# Editing a nanobody against a DUF4440 protein

The starting design is a 114-residue nanobody that sits against a helical stretch and neighbouring strand residues of a DUF4440 domain-containing protein from Bacteroidota.

Target sequence: MKFLHLLLILSSLISACSDSNTTAESAIFAAMQKQETAWNAGDIHTFMETYWHHDSLLFVGGVGPVYGWQNTLDRYLKTYPDTVAMGKLKFNIIQVNRLSSNHYFVLGNWQLTRAIGNASGHFTLLFEKIDNKWLIVADHSS

Starting nanobody: QVQLQESGGGLVQAGGSLRLSCAASGSISPIDYGGWYRQAPGKQREFVAISTSSLQYYAGSVKGRFTISRDNAKNTVYLQMNSLEPEDTAVYYCNVNIGGTNYWGQGTQVTVSA

In silico complex, binder last:
């Protein structure tokens, strides 16, 4: 009985410390893979799950800033009304910088392969850890 | 219960190569993503490399020398380390995500002598 209590305490400490301090880059890259997979399945709603679901979300595209998760979703749906317009997305990550334990900066390139004509550009993202999830709180895409 | 077994570390002279392996046992699901971190004496743990299903990324200090790969049938992540330098001396930790849960290996020592 005494050894079982000791083992449980040791397990909890090891798991908590490792997970909180050392997985941010991995979680951010997993979140971006989820976006790529969702887009390539034609699923903009799942793609939007990596964005902070809040009125203060900032998205800046070619026609200027959009504030809020819903307004950002509406812009994506208008710009990409079907899978022909969406095409196949590929991300290339150029730079990942830790700004703090809860904030990361990501620079990358996006590419769309589409029958109606290929498109590409760059993005910068600010990721914030909110409720143990890494979410995009600001996106500037060109 | 998922357990990670790291292997492939050791002592090597500068310019040499090592291949690290990280095998997940006790898992019913494949690795969703996997990566490597390292910690040199007196320093904080730092990111080395990650592989997802469609993305790979390397720390600038290892890019071009290290290659990450995965064998999903064996639930194993590999790190091929070429052109090793004394500055690569560290304990290397595997990190994998399976079913939304992060797991860490116990670490394997890599020592690069001049």
């Amino acid at each position: 009985m005494k050894f079982l209590h000791l083992l449980l305490i040791l397990s909890s400490l090891i798991s908590a410390c490792s997970d909180s301090n050392t997985t941010a880059e991995s979680a951010i890259f997993a979140a971006m893979q989820k976006q790529e997979t969702a887009w390539n399945a034609g699923d903009i709603h799942t793609f939007m799950e990596t964005y902070w679901h809040h009125d203060s979300l900032l998205f800046v595209g070619g026609v200027g800033p959009v504030y809020g998760w819903q307004n950002t979703l509406d812009r994506y749906l208008k710009t990409y009304p079907d899978t022909v317009a969406m095409g196949k997305l590929k991300f290339n990550i150029i730079q990942v910088n830790r700004l703090s334990s809860n904030h990361y900066f990501v620079l990358g390139n996006w590419q769309l392969t589409r029958a109606i004509g290929n498109a590409s550009g760059h993005f910068t993202l600010l990721f914030e850890k909110i409720d143990n999830k890494w979410l995009i709180v600001a996106d500037h895409s060109s | 219960q998922v357990q990670l077994q790291e292997s492939g570390g050791g002592l090597v002279q500068a310019g040499g190569s090592l291949r690290l392996s990280c095998a997940a046992s006790g898992s019913i699901s494949p690795i969703d993503y996997g990566g490597w971190y390292r910690q040199a004496p007196g320093k904080q743990r730092e990111f080395v490399a990650i592989s997802t299903s469609s993305l790979q990324y390397y720390a600038g200090s290892v890019k071009g020398r290290f290659t990450i790969s995965r064998d999903n049938a064996k639930n194993t992540v590999y790190l091929q380390m070429n052109s090793l330098e004394p500055e690569d001396t560290a304990v290397y930790y595997c990190n994998v995500n399976i079913g939304g849960t992060n797991y860490w290996g116990q670490g394997t020592q890599v020592t690069v002598s001049a």

Numbering is sequential along each chain, not an antibody scheme, and residues belong to the binder unless marked as the target's. CDR2 supplies much of the interface, around target Phe29, Met32 and Gln33. Framework residues Tyr37, Arg45, Phe47 and Trp104 meet target residues from Thr22 to Ser26.

All structures and binding outcomes here are computed predictions, not measurements. Each mutant is built on, and compared with, the best design so far, called the baseline.

## p.Ile50Ser

Ile50, in CDR2, rests against target Ser26 and Phe29. For p.Ile50Ser, the prediction is a loss of affinity. No reliable pose emerges, plausibly because serine is too small and polar to cover the aromatic ring.

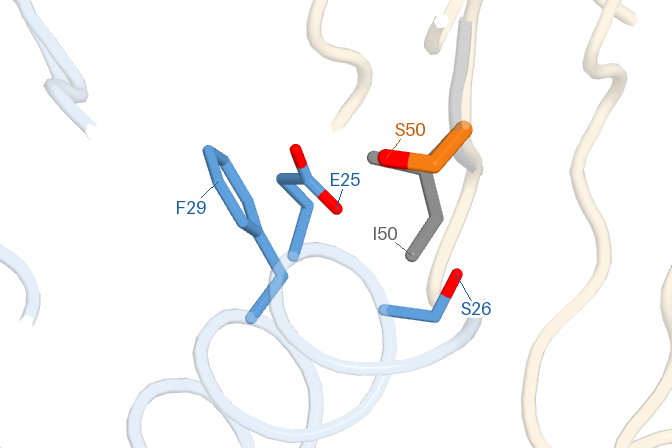
p.Ile50Ser laid onto the baseline pose, with the old side chain gray, the new one orange, and target Glu25, Ser26 and Phe29 blue. Dashes in these pictures mark polar contacts in a single prediction; only those that persist from model to model count as bonds in the text.

## p.Ile50Asn

Asparagine replaces the same isoleucine beside target Phe29. Compared with the baseline, this mutant shows lower predicted affinity. Its placement is also uncertain. Asparagine is nearer isoleucine's size, which suggests that hydrophobicity matters here.

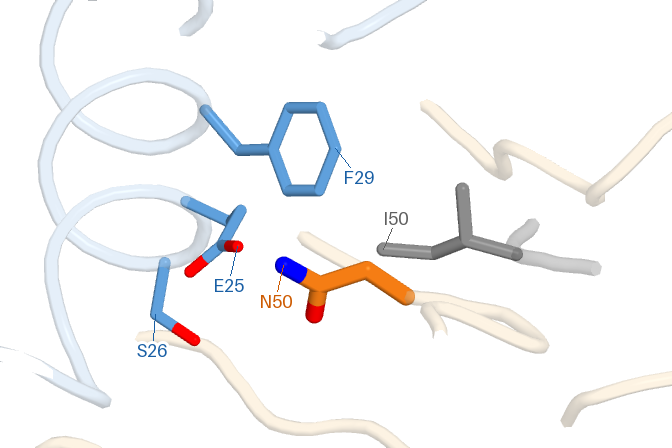
p.Ile50Asn with target Glu25, Ser26 and Phe29.

## p.Leu55Arg

Leu55, in CDR2, touches target Met32 and Phe91. If the binder takes on p.Leu55Arg, its engagement will likely be impaired. The mutant finds no dependable pose, probably because a charge suits this nonpolar patch poorly.

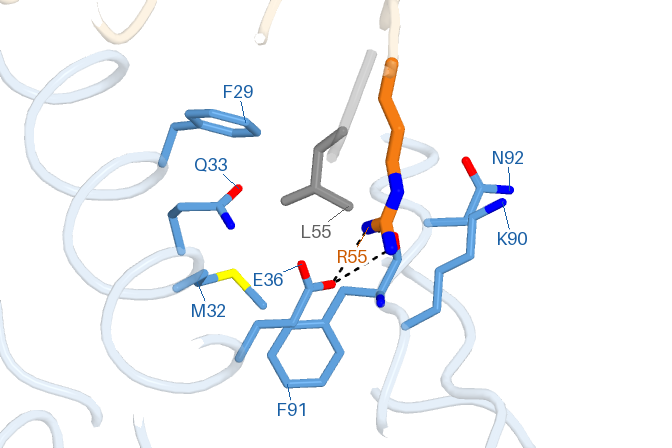
p.Leu55Arg near target Met32 and Phe91.

## p.Leu55Ile

Leucine's isomer now takes its place against target Met32 and Phe91. It would seem that p.Leu55Ile leaves predicted affinity higher. Ile55 contacts target Phe29, Met32 and Gln33, although Asn95 loses its hydrogen bond to target Ser26. Branching nearer the backbone may fit the helix better. The edit is kept.

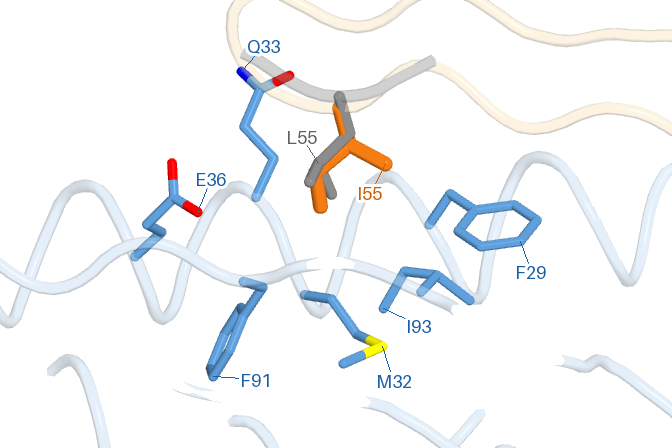
p.Leu55Ile among target Phe29, Met32, Gln33 and Phe91.

## p.Thr52Ala

Thr52, in CDR2, lies against target Phe29 and Gln33 and hydrogen-bonds to the latter. p.Thr52Ala is predicted to make a far looser binder. No convincing pose remains. Alanine lacks both threonine's hydroxyl and its branching methyl, and either loss could matter.

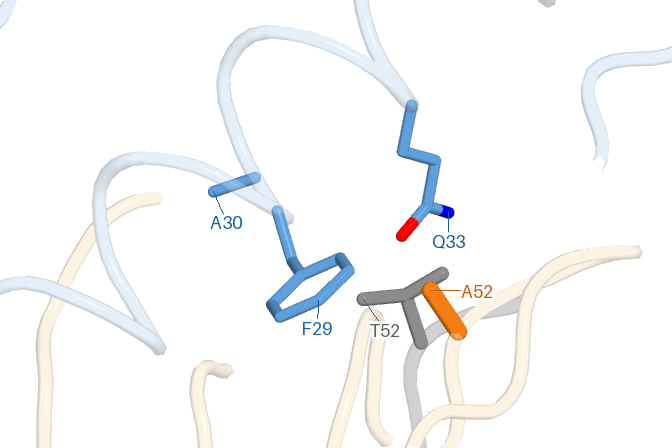
p.Thr52Ala with target Phe29, Ala30 and Gln33.

## p.Asn95Asp

Asn95, in CDR3, now only grazes target Thr23 and Ser26. p.Asn95Asp is expected to make the binder tighter. The pose shifts and Asp95 hydrogen-bonds to target Ser26, perhaps because a carboxylate is a stronger acceptor than an amide. The edit joins the baseline.

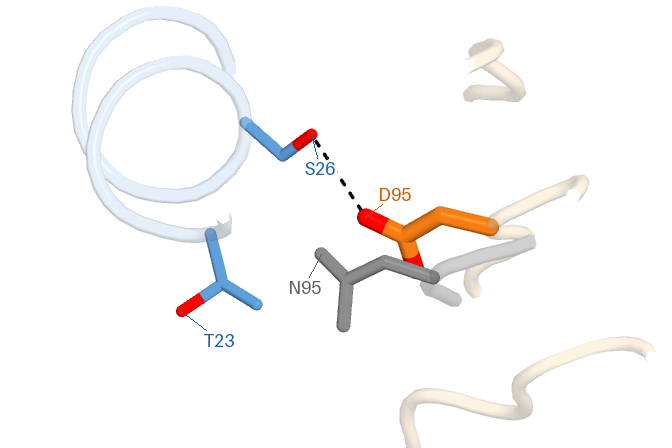
p.Asn95Asp beside target Thr23 and Ser26.

## p.Ile55Leu

In the shifted pose, Ile55 touches target Phe29, Met32, Gln33 and Phe91. Restoring leucine gives a predicted loss of affinity. Leu55 keeps all but target Gln33, while Tyr33 gains contact with target Ser26. Isoleucine's shape again seems the better fit.

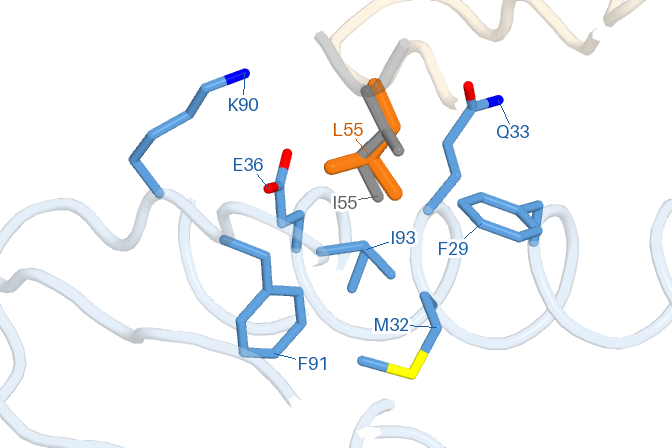
p.Ile55Leu among target Phe29, Met32, Gln33 and Phe91.

## p.Tyr57Met

Tyr57, in CDR2, spans target Phe29, Ile93, Gln95 and Val96, and hydrogen-bonds to the last one's backbone. Against the baseline, p.Tyr57Met shows a large loss of computed affinity. The mutant cannot be placed reliably. Methionine has neither ring nor hydroxyl, so it probably cannot bridge helix and strand.

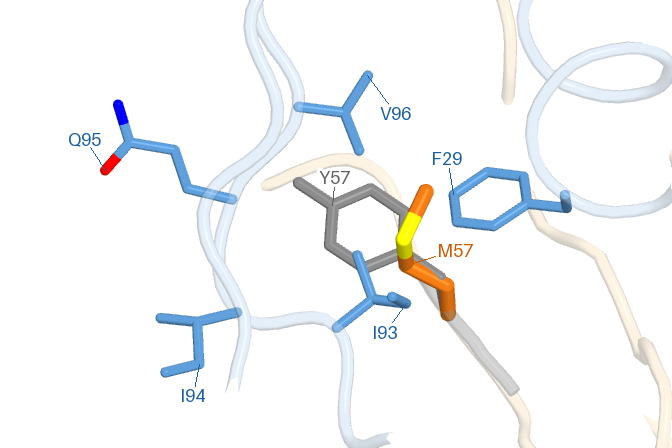
p.Tyr57Met laid onto the baseline pose, with target Phe29, Ile93, Gln95 and Val96.

## p.Ser54Val

Ser54, in CDR2, hydrogen-bonds to target Gln33 and Lys90 through its backbone, and to target Gln33 and Glu36 through its hydroxyl. With p.Ser54Val, engagement is expected to be severely impaired. No clear pose forms. Valine's branched, nonpolar side chain presumably disrupts this polar network.

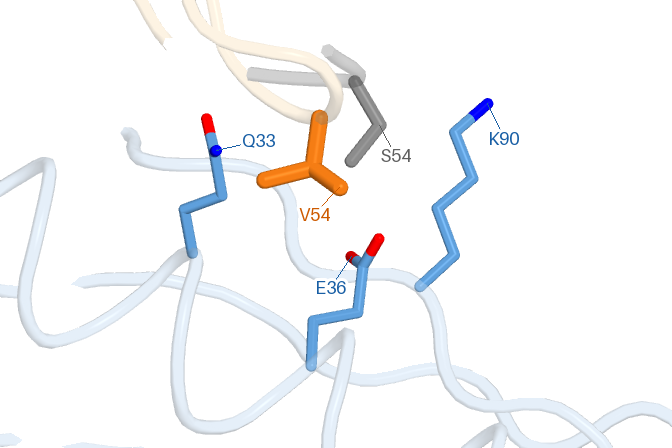
p.Ser54Val with target Gln33, Glu36 and Lys90.

## p.Ser53Thr + p.Ser54Asn

Both serines hydrogen-bond to target Gln33, and Ser54 also to target Glu36 and Lys90. Here is the prediction: this mutant binds about the same. Both side-chain bonds to target Gln33 go, but the backbone bonds stay. Thr53 leans on that glutamine and Asn54 still bonds to target Glu36, which may suffice. Neither edit is kept.

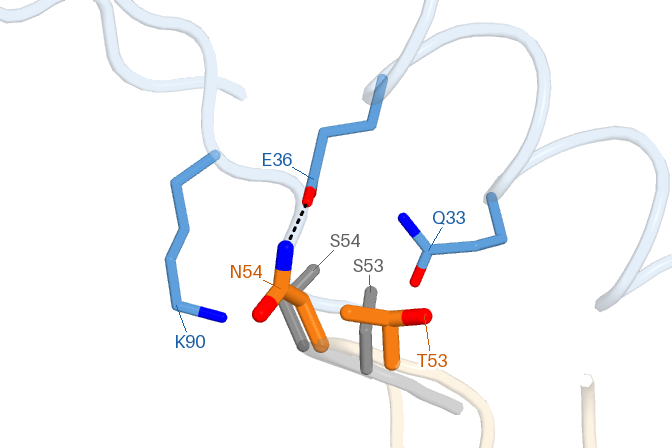
p.Ser53Thr + p.Ser54Asn with target Gln33, Glu36 and Lys90.

## p.Gln56Ile + p.Asn102Gln

Neither Gln56 in CDR2 nor Asn102 in CDR3 touches the target consistently. The pair appears to leave modelled affinity higher. The new residues make no lasting contact either, so contacts do not explain the gain, and neither edit can be credited alone. Both are carried forward.

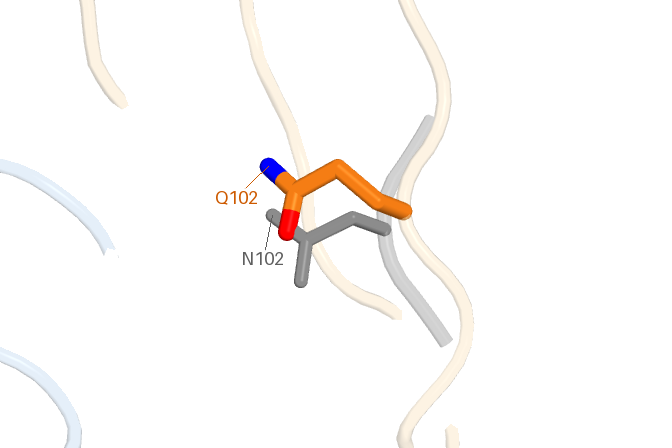
p.Asn102Gln, with no target residue near enough to draw.

## p.Tyr33Phe + p.Ile55Leu

Tyr33, in CDR1, rests on target Ala30, and Ile55 now on target Phe29, Met32 and Gln33. Together these edits are predicted to make a much looser binder. Phe33 keeps its contact, Leu55 meets target Met32 and Phe91, and Ser54 loses a hydrogen bond to target Gln33. Either edit could be responsible.

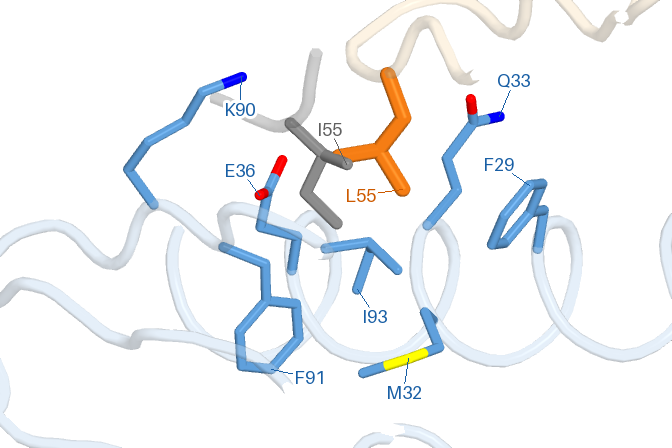
p.Ile55Leu near target Phe29, Met32, Gln33 and Phe91.

## p.Ser54Thr

This edit adds a methyl to Ser54, the partner of target Gln33, Glu36 and Lys90. The prediction is a large loss of affinity. Thr54 bonds to the latter two only, and Ile55 trades target Gln33 for target Ile93. Since valine also fares badly while asparagine is tolerated alongside Thr53, branching at the beta carbon may be the problem.

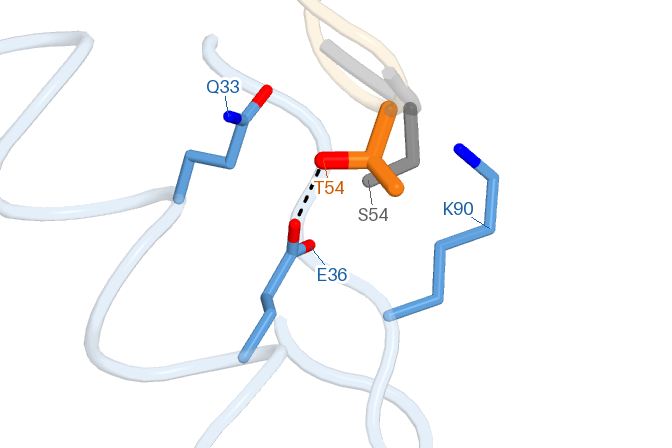
p.Ser54Thr with target Gln33, Glu36 and Lys90.

## p.Ile55Leu + p.Thr101Lys

Ile55 contacts target Phe29, Met32 and Gln33, while Thr101 in CDR3 has no regular target partner. Relative to the baseline, this mutant shows sharply lower predicted affinity. Leu55 retains those contacts and adds target Phe91, and Lys101 remains unengaged. The contacts do not account for the drop.

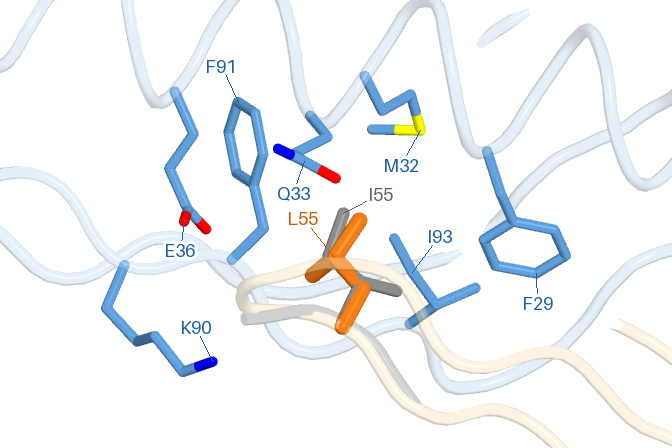
p.Ile55Leu beside target Phe29, Met32, Gln33 and Phe91.

## p.Tyr33Phe

The only change is removal of the hydroxyl from Tyr33, which lies on target Ala30. If the binder takes on this edit, its modelled engagement is greatly impaired. The ring keeps that contact, but Ile55 parts from target Gln33. The hydroxyl has no evident target partner, so it may support the pose indirectly.

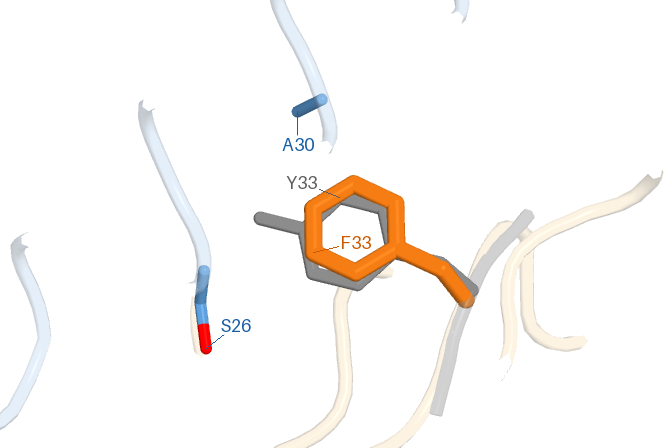
p.Tyr33Phe with target Ser26 and Ala30.

## p.Ile55Leu + p.Tyr57Ser

Ile55 covers target Phe29, Met32 and Gln33, and Tyr57 links target Phe29 to the strand around target Val96. The prediction is that this mutant binds far worse. No trustworthy pose results. Losing the tyrosine is a plausible cause, given the methionine mutant, but leucine may contribute.

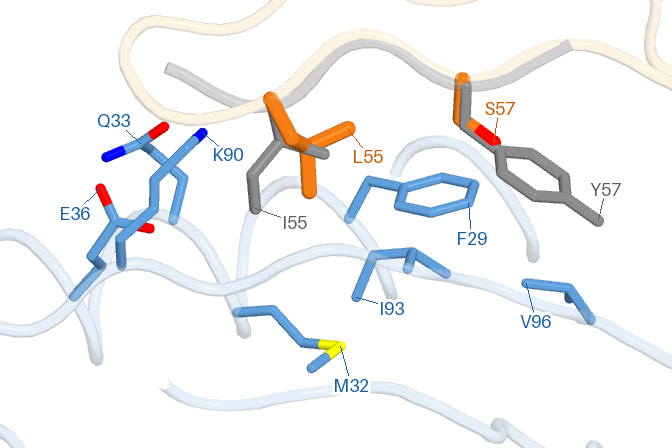
p.Ile55Leu + p.Tyr57Ser laid onto the baseline pose, with target Phe29, Met32, Ile93 and Val96.

## p.Asp95Ser

Asp95 hydrogen-bonds to target Ser26. It would seem that p.Asp95Ser leaves predicted affinity much lower. The binder's placement becomes uncertain, perhaps because a shorter, neutral side chain cannot sustain that bond.

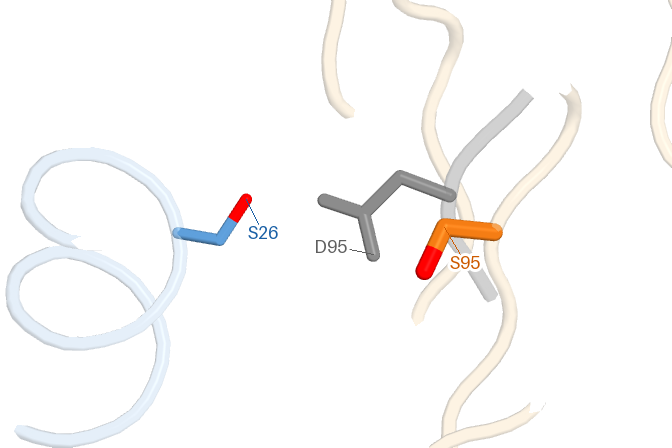
p.Asp95Ser beside target Ser26.

## What this target wants from a binder

The best design carries p.Leu55Ile + p.Gln56Ile + p.Asn95Asp + p.Asn102Gln. It is predicted to bind far better than the start, with moderate confidence in the modelled interface.

Final sequence: QVQLQESGGGLVQAGGSLRLSCAASGSISPIDYGGWYRQAPGKQREFVAISTSSIIYYAGSVKGRFTISRDNAKNTVYLQMNSLEPEDTAVYYCDVNIGGTQYWGQGTQVTVSA

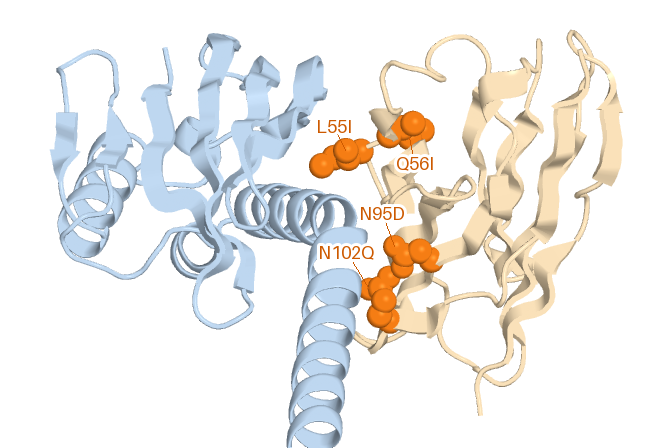
The final complex, with the target pale blue, the binder pale orange and the changed side chains as orange spheres.

The predictions favor hydrophobic cover for target Phe29, supplied by isoleucines at binder positions 50 and 55 and by Tyr57, which also bonds to the backbone of target Val96. Around this core they favor compact polar side chains: Thr52 for target Gln33, Ser54 for target Gln33 and Glu36, and Asp95 for target Ser26. They also prefer tyrosine to phenylalanine at binder position 33. Ile56 and Gln102 are supported only as a pair, and the framework contacts remain untested.

On the binder, the predictions argue against polar residues at 50, alanine at 52, beta-branched residues at 54, arginine or leucine at 55, loss of the tyrosine at 57, and serine at 95.